# Fitting a nanobody to a helical face of Endonuclease III

A helix-borne tyrosine stood out at this site on Bacillaceae Endonuclease III, offering both its ring and its hydroxyl to the starting nanobody. Each effect reported here rests on a computed assessment of a predicted structure, with nothing measured.

Target: MSLLNLSKHLLKECDDCINRFETYRKEDKDPDFFQDVKPHAYQIDELLQEWEQLVRKWIQEKRPKYVHPSQVDSLLESMKQFIVQSYYKGTSKKRFLKSIHSSKYTLETIIQAIKEVGDEHA

Starting nanobody: EVQLVESGGGLVQPGGSLTLSCAASGFTIRNYDMAWYRQAPGKKRELVAGILTRGFTLYMDSVKGRFTISRDNAKNSVYLQMNSLRAEDTAVYYCATDDDDITSGDSVWGQGTLVTVSS

Modelled complex:
């Protein structure tokens, strides 16, 4: 899967996390970590590992102006955490949403930079 | 026999630190996902932190930045480093594993260790 398509997929997962959080809260659901949360966490972790390899290589090769390795580090850490948090009704909504919106901004910045570099004007 | 034994609980002041240990016997933790749970009086048992076989660590929002889960394969043990403790962290803490290969898919749990944060 391309870096662009993976980044869009992760952006969709951010929205899915918001929806999941609202669903679990509305329905008063209690997830099972090993049966419900873990399989999803592993699925997204596979996507994150592929995305990480591609985005770090792309940053090294294309040197995009507004995308830095520290943003990749922050996104990887945040996304792993809020995916799990999205299952739990006790999660602080304010901090949860702030973390997701920050990650979406990073992904949107990367997507835009991919399109600009792909125009071959560097 | 497959066992998990928690230790390191005790009485600590707010803002203090404590390290919990979970020693495994009867299996090698290297290949298993491990988690810490806690149960305060009158409350449901809740996930605190998890550590997956690929080193992927997960934390509940209430403990993120204060607690650290880690694994020592040589000592066959999992740890929970708890910093900046608060009264709401008072609970019995349990270590558990996803045991797809150990038993018939049932989770394995320890007996628990009590953490009391005086306020």
């Amino acid at each position: 899967m391309s870096l662009l398509n993976l980044s869009k997929h992760l952006l969709k997962e951010c929205d899915d996390c918001i929806n999941r959080f609202e669903t679990y809260r509305k329905e008063d659901k209690d997830p099972d970590f090993f049966q419900d949360v873990k399989p999803h966490a592993y699925q997204i972790d596979e996507l994150l590992q592929e995305w990480e390899q591609l985005v770090r290589k792309w940053i090294q090769e294309k040197r995009p102006k507004y995308v830095h390795p520290s943003q990749v580090d922050s996104l990887l850490e945040s996304m792993k955490q809020f995916i799990v948090q999205s299952y739990y009704k006790g999660t602080s909504k304010k901090r949860f949403l702030k973390s997701i919106h920050s990650s979406k901004y990073t992904l949107e910045t990367i997507i835009q930079a991919i399109k600009e570099v792909g125009d071959e004007h560097a | 026999e497959v066992q998990l034994v928690e230790s390191g609980g005790g009485l600590v002041q707010p803002g203090g630190s404590l390290t919990l240990s979970c020693a495994a016997s009867g299996f090698t933790i290297r290949n298993y996902d491990m988690a810490w749970y806690r149960q305060a009086p009158g409350k449901k048992r809740e996930l605190v932190a998890g550590i997956l076989t690929r080193g992927f660590t997960l934390y509940m929002d209430s403990v993120k930045g204060r607690f650290t889960i880690s694994r020592d394969n040589a000592k066959n043990s999992v740890y929970l480093q708890m910093n900046s403790l608060r009264a709401e962290d008072t609970a019995v803490y349990y270590c558990a594993t996803d045991d797809d290969d150990i038993t018939s898919g049932d989770s394995v749990w320890g007996q628990g260790t009590l953490v009391t944060v005086s306020s």

Numbering runs sequentially along each chain and follows no antibody scheme. All mutations were in the nanobody, and the starting design served as the first lead.

## 1. R54->A and F56->Y

In CDR2, R54 lay against the target's tyrosine, Y42, and formed a salt bridge with its D45, while F56 covered target A41, D45 and K80. With R54->A and F56->Y, the binder ended up binding worse in the prediction. No reliable pose emerged, so the loss of arginine's charge is only a plausible cause.

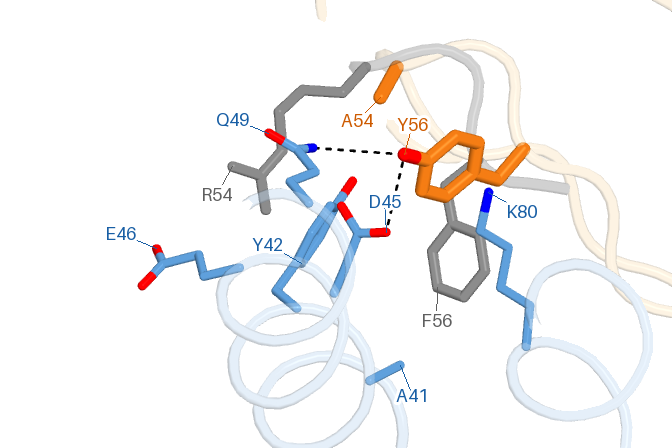
R54->A and F56->Y near target A41, Y42, D45 and K80, with old side chains gray, new ones orange and target residues blue. These views use one predicted model apiece and draw its polar contacts as dashes; the text goes by what most predictions agree on, which may be fewer bonds.

## 2. R54->H and S107->F

R54->H replaced the same partner of target D45, and S107->F enlarged a CDR3 serine that grazed target F34. The pair weakened predicted binding. The nanobody could not be placed with confidence. Histidine, shorter and mostly neutral, may substitute poorly for arginine, but either mutation could be responsible.

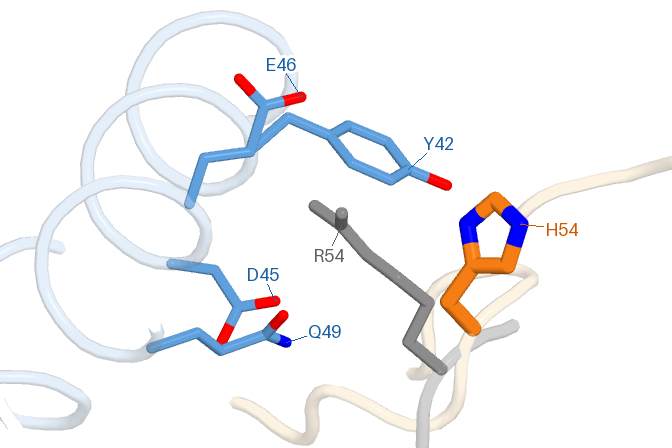
R54->H beside target Y42, D45, E46 and Q49.

## 3. F56->Q and Y59->H

F56 rested on target A41, D45 and K80, and the backbone of Y59 hydrogen-bonded to target Q81. For F56->Q with Y59->H, computed binding was far lower. There was no dependable pose to inspect. Since a backbone bond can survive a side-chain change, I suspect the missing ring at 56.

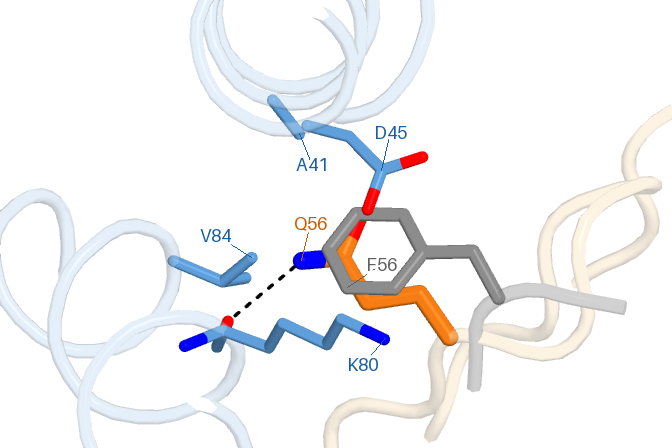
F56->Q among target A41, D45, K80 and V84.

## 4. D98->Q and G105->S

In CDR3, D98 touched target F34 and paired its charge with target K38, whereas G105 had no steady partner. Grafting D98->Q and G105->S onto the current lead left its modelled grip about the same, and neither was kept. Q98 still met F34 and now hydrogen-bonded to K38, suggesting that a neutral polar group could serve there.

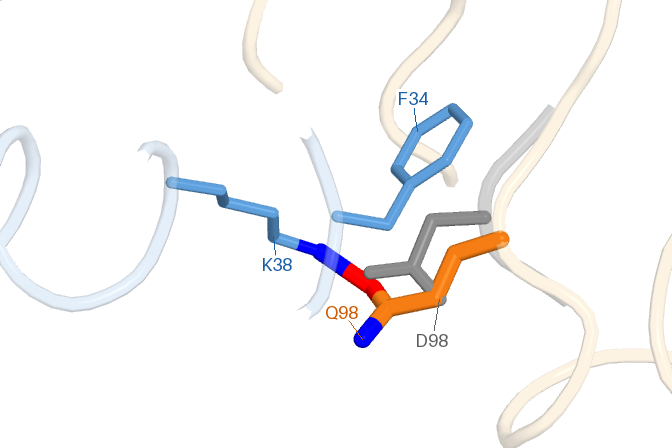
D98->Q beside target F34 and K38.

## 5. A35->I and D98->W

A35->I enlarged a CDR1 alanine lying against target F33, and D98->W replaced the aspartate at target F34 and K38. The predicted verdict was a large loss. No trustworthy pose remained, though crowding by two bulkier side chains is a reasonable guess.

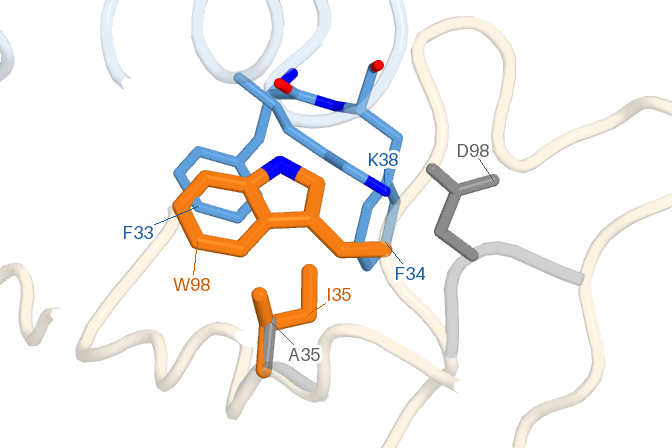
A35->I and D98->W laid onto the earlier design's pose, with target F33, F34 and K38.

## 6. F56->W and D98->Q

F56->W widened the ring over target A41, D45 and K80, while D98->Q again removed the charge facing target K38. This time the binder ended up binding far better in the prediction, and the variant became the current lead.

W56 kept the old contacts and added target Y42, and Q98 stayed against target F34. Binder L52 reached target F33, while binder A35, R54 and D61 drew away from target F33, Y42 and T91, respectively. Because D98->Q had appeared in a neutral variant, the broader indole surface was the likelier source of the gain.

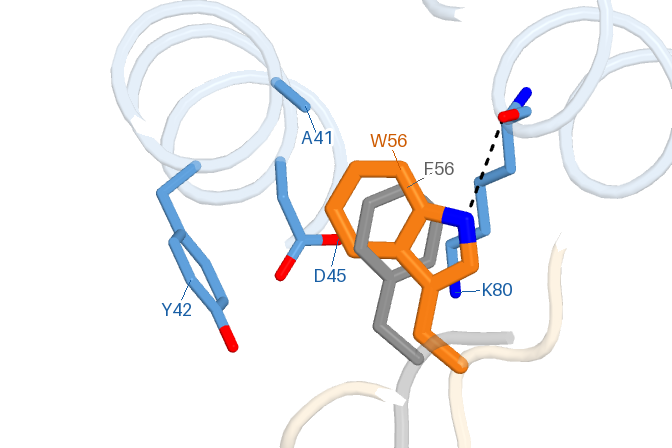
F56->W among target A41, Y42, D45 and K80.

## 7. T97->D

T97 in CDR3 only brushed target F34. T97->D greatly weakened predicted binding. The model settled on no clear pose, and so light a contact hardly explains the result. A carboxylate may have been costly to bury there, or may have disturbed the loop.

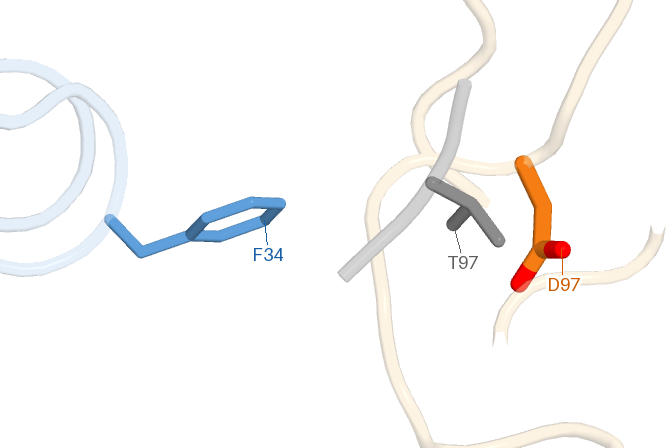
T97->D near target F34.

## 8. W56->F and I102->T

W56 spanned target A41, Y42, D45 and K80, while I102 in CDR3 made no lasting contact. For W56->F with I102->T, expected binding was lower. F56 fell short of Y42 and binder L52 left target F33, although binder A35 and D61 recovered their earlier contacts and Q98 bonded to target K38. T102 remained uninvolved, which strengthened the case for tryptophan at 56.

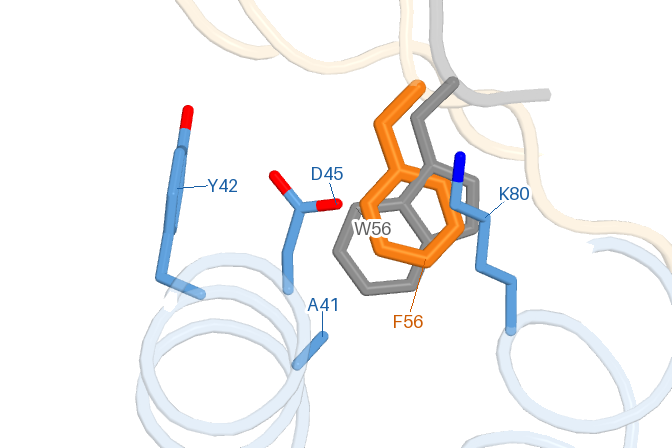
W56->F among target A41, Y42, D45 and K80.

## 9. L58->F and S107->T

L58 in CDR2 sat against target F33 and V84, and S107 skimmed target F34. Adding L58->F and S107->T to the current lead improved its computed grip, and both were carried forward.

F58 kept the same partners, while T107 settled against F34, joined by binder A35 and A96. The Q98 backbone gained a bond to target K38, though binder L52 lost touch with K38 and W56 with target Y42. Closer packing around the two target phenylalanines probably helped, but the mutations' contributions could not be separated.

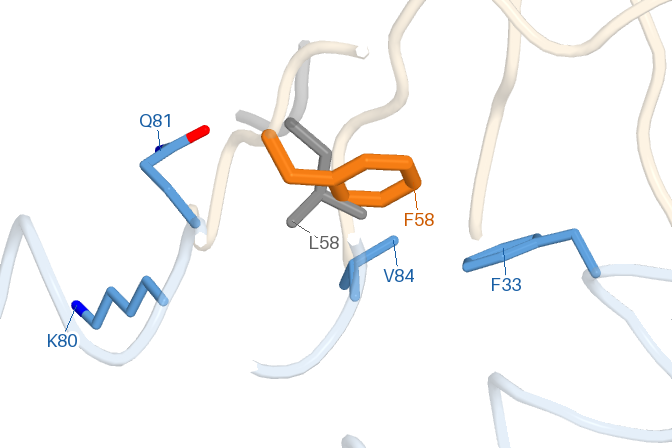
L58->F near target F33, K80, Q81 and V84.

## 10. T53->Y and G105->Y

T53 in CDR2 held target Y42 through backbone and side-chain hydrogen bonds, and the G105 backbone by now bonded to target Q35. The computed verdict on T53->Y with G105->Y was neutral, so the current lead stayed. Y53 leaned on Y42 in place of those bonds, Y105 found no steady partner, and Q98 lost its backbone bond to target K38. Ring contact may have offset the missing hydrogen bonds.

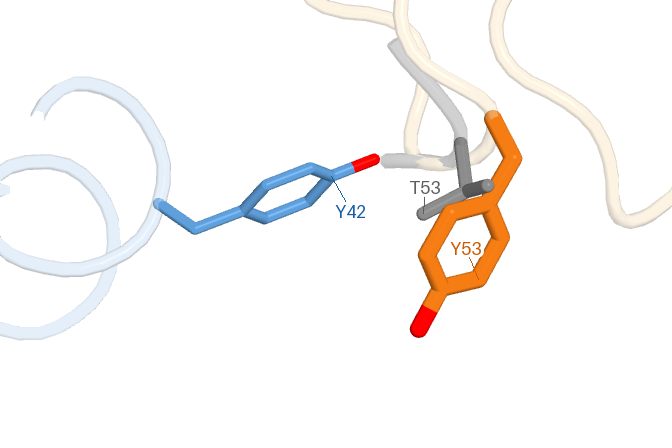
T53->Y beside target Y42.

## 11. D33->I and Q98->L

D33 in CDR1 made a salt bridge to target K38 and a hydrogen bond to target Y42. Q98 also bonded to K38 and touched target F34. With D33->I and Q98->L, the binder was predicted to bind far worse.

I33 still touched K38 and Y42 but bonded to neither, and L98 shifted to target F33. Binder L52 also moved, and A35 left F34. Stripping the lysine of both polar partners was probably expensive.

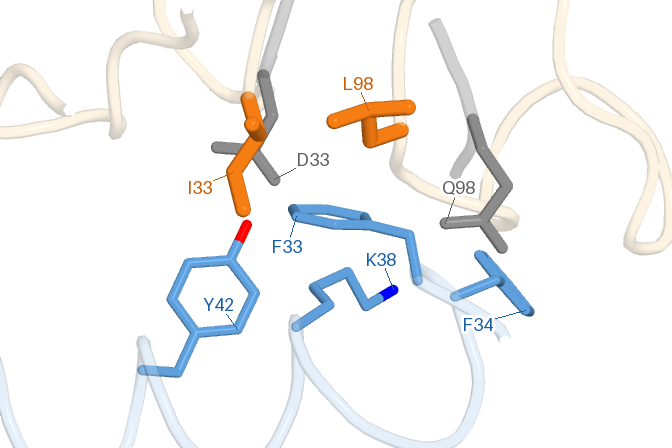
D33->I and Q98->L with target F33, F34, K38 and Y42.

## 12. R54->S and T57->G

R54 formed its salt bridge with target D45 and now lay along target Q49, while the T57 backbone bonded to target Q81. R54->S with T57->G weakened modelled binding. S54 made a hydrogen bond to D45 and G57 retained Q81, but binder T53 and Q98 lost bonds to target Y42 and K38, respectively. The missing charge or a more flexible CDR2 could account for it.

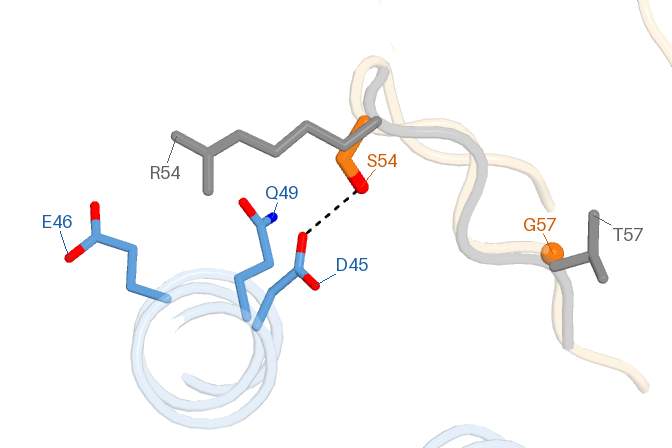
R54->S and T57->G with target D45, E46 and Q49.

## 13. R54->M and F58->R

R54->M removed the charge opposite target D45, and F58->R introduced one where a ring had covered target F33 and V84. For this pair, predicted binding was far lower.

M54 lay across target A41, Y42 and D45, and R58 exchanged F33 for target Y88. The hydrogen bonds from binder W56, T57 and Y59 to target K80 and Q81 disappeared. Arginine on a hydrophobic patch may have displaced that strand, compounding the lost salt bridge.

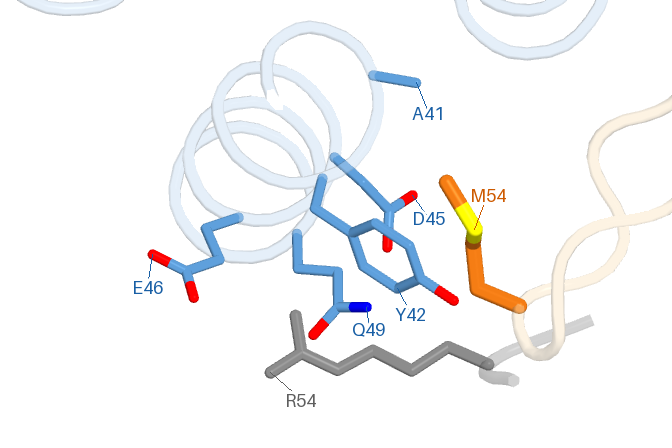
R54->M near target A41, Y42, D45 and Q49.

## 14. T57->I

T57 met target Q81 through its backbone. Grafting T57->I onto the current lead tightened its predicted grip, and this variant took over. The Q81 bond persisted and neighbouring W56 reached target L48, although T53 lost its backbone bond to target Y42. The isoleucine gained no contact of its own, so it may have acted by adjusting how CDR2 sat.

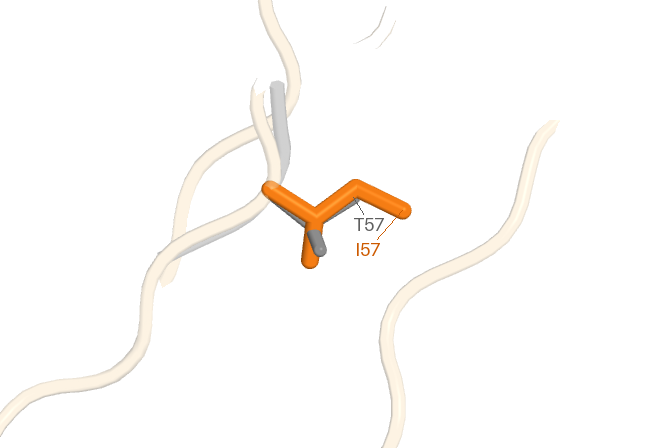
T57->I, with no target residue close enough to be drawn.

## 15. T107->L

T107 rested against target F34. For T107->L, the predicted verdict was neutral, and threonine was retained. Leucine kept the contact, but binder A96 left F34 and Q98 lost its backbone bond to target K38. The extra bulk apparently offered no net benefit.

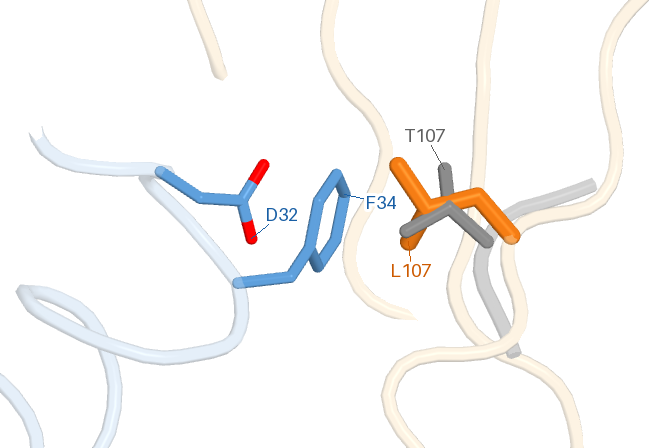
T107->L beside target D32 and F34.

## The final design and what the target wants

Variant 14 was the best overall, with far better predicted binding than the start. It carried F56->W, T57->I, L58->F, D98->Q and S107->T.

Final nanobody: EVQLVESGGGLVQPGGSLTLSCAASGFTIRNYDMAWYRQAPGKKRELVAGILTRGWIFYMDSVKGRFTISRDNAKNSVYLQMNSLRAEDTAVYYCATQDDDITSGDTVWGQGTLVTVSS

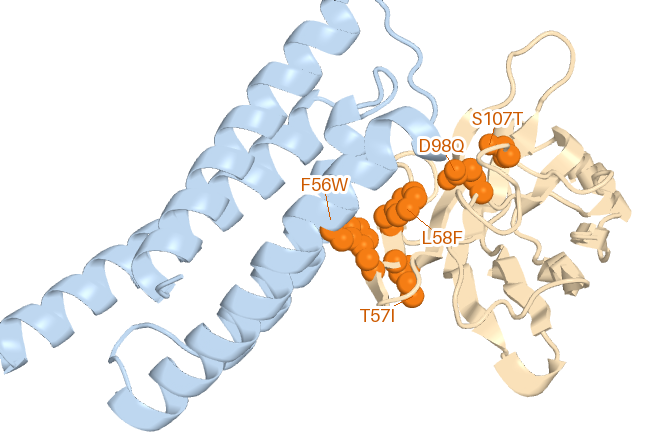
The final complex, with the target pale blue, the binder pale orange and side chains that differ from the start as orange spheres.

The predictions favor an aromatic CDR2. Tryptophan at 56 had the clearest support, finishing among target A41, D45, L48, K80, I83 and V84 and bonding to the K80 backbone. Isoleucine suited 57, and phenylalanine at 58 covered target F33 and V84, with this strand's backbone bonded to target Q81.

They also favor polar partners for target K38 and Y42, namely aspartate at binder position 33 and glutamine or aspartate at 98. Around target F34, alanines at binder 35 and 96 served well, with threonine or leucine at 107. Arginine is worth keeping at 54, since every replacement fared worse, although always alongside another mutation.

The predictions argue directly against aspartate at 97. On the less certain evidence of paired mutations, they also discourage glutamine at 56, arginine at 58, combined bulk at 35 and 98, and purely hydrophobic neighbours for target K38.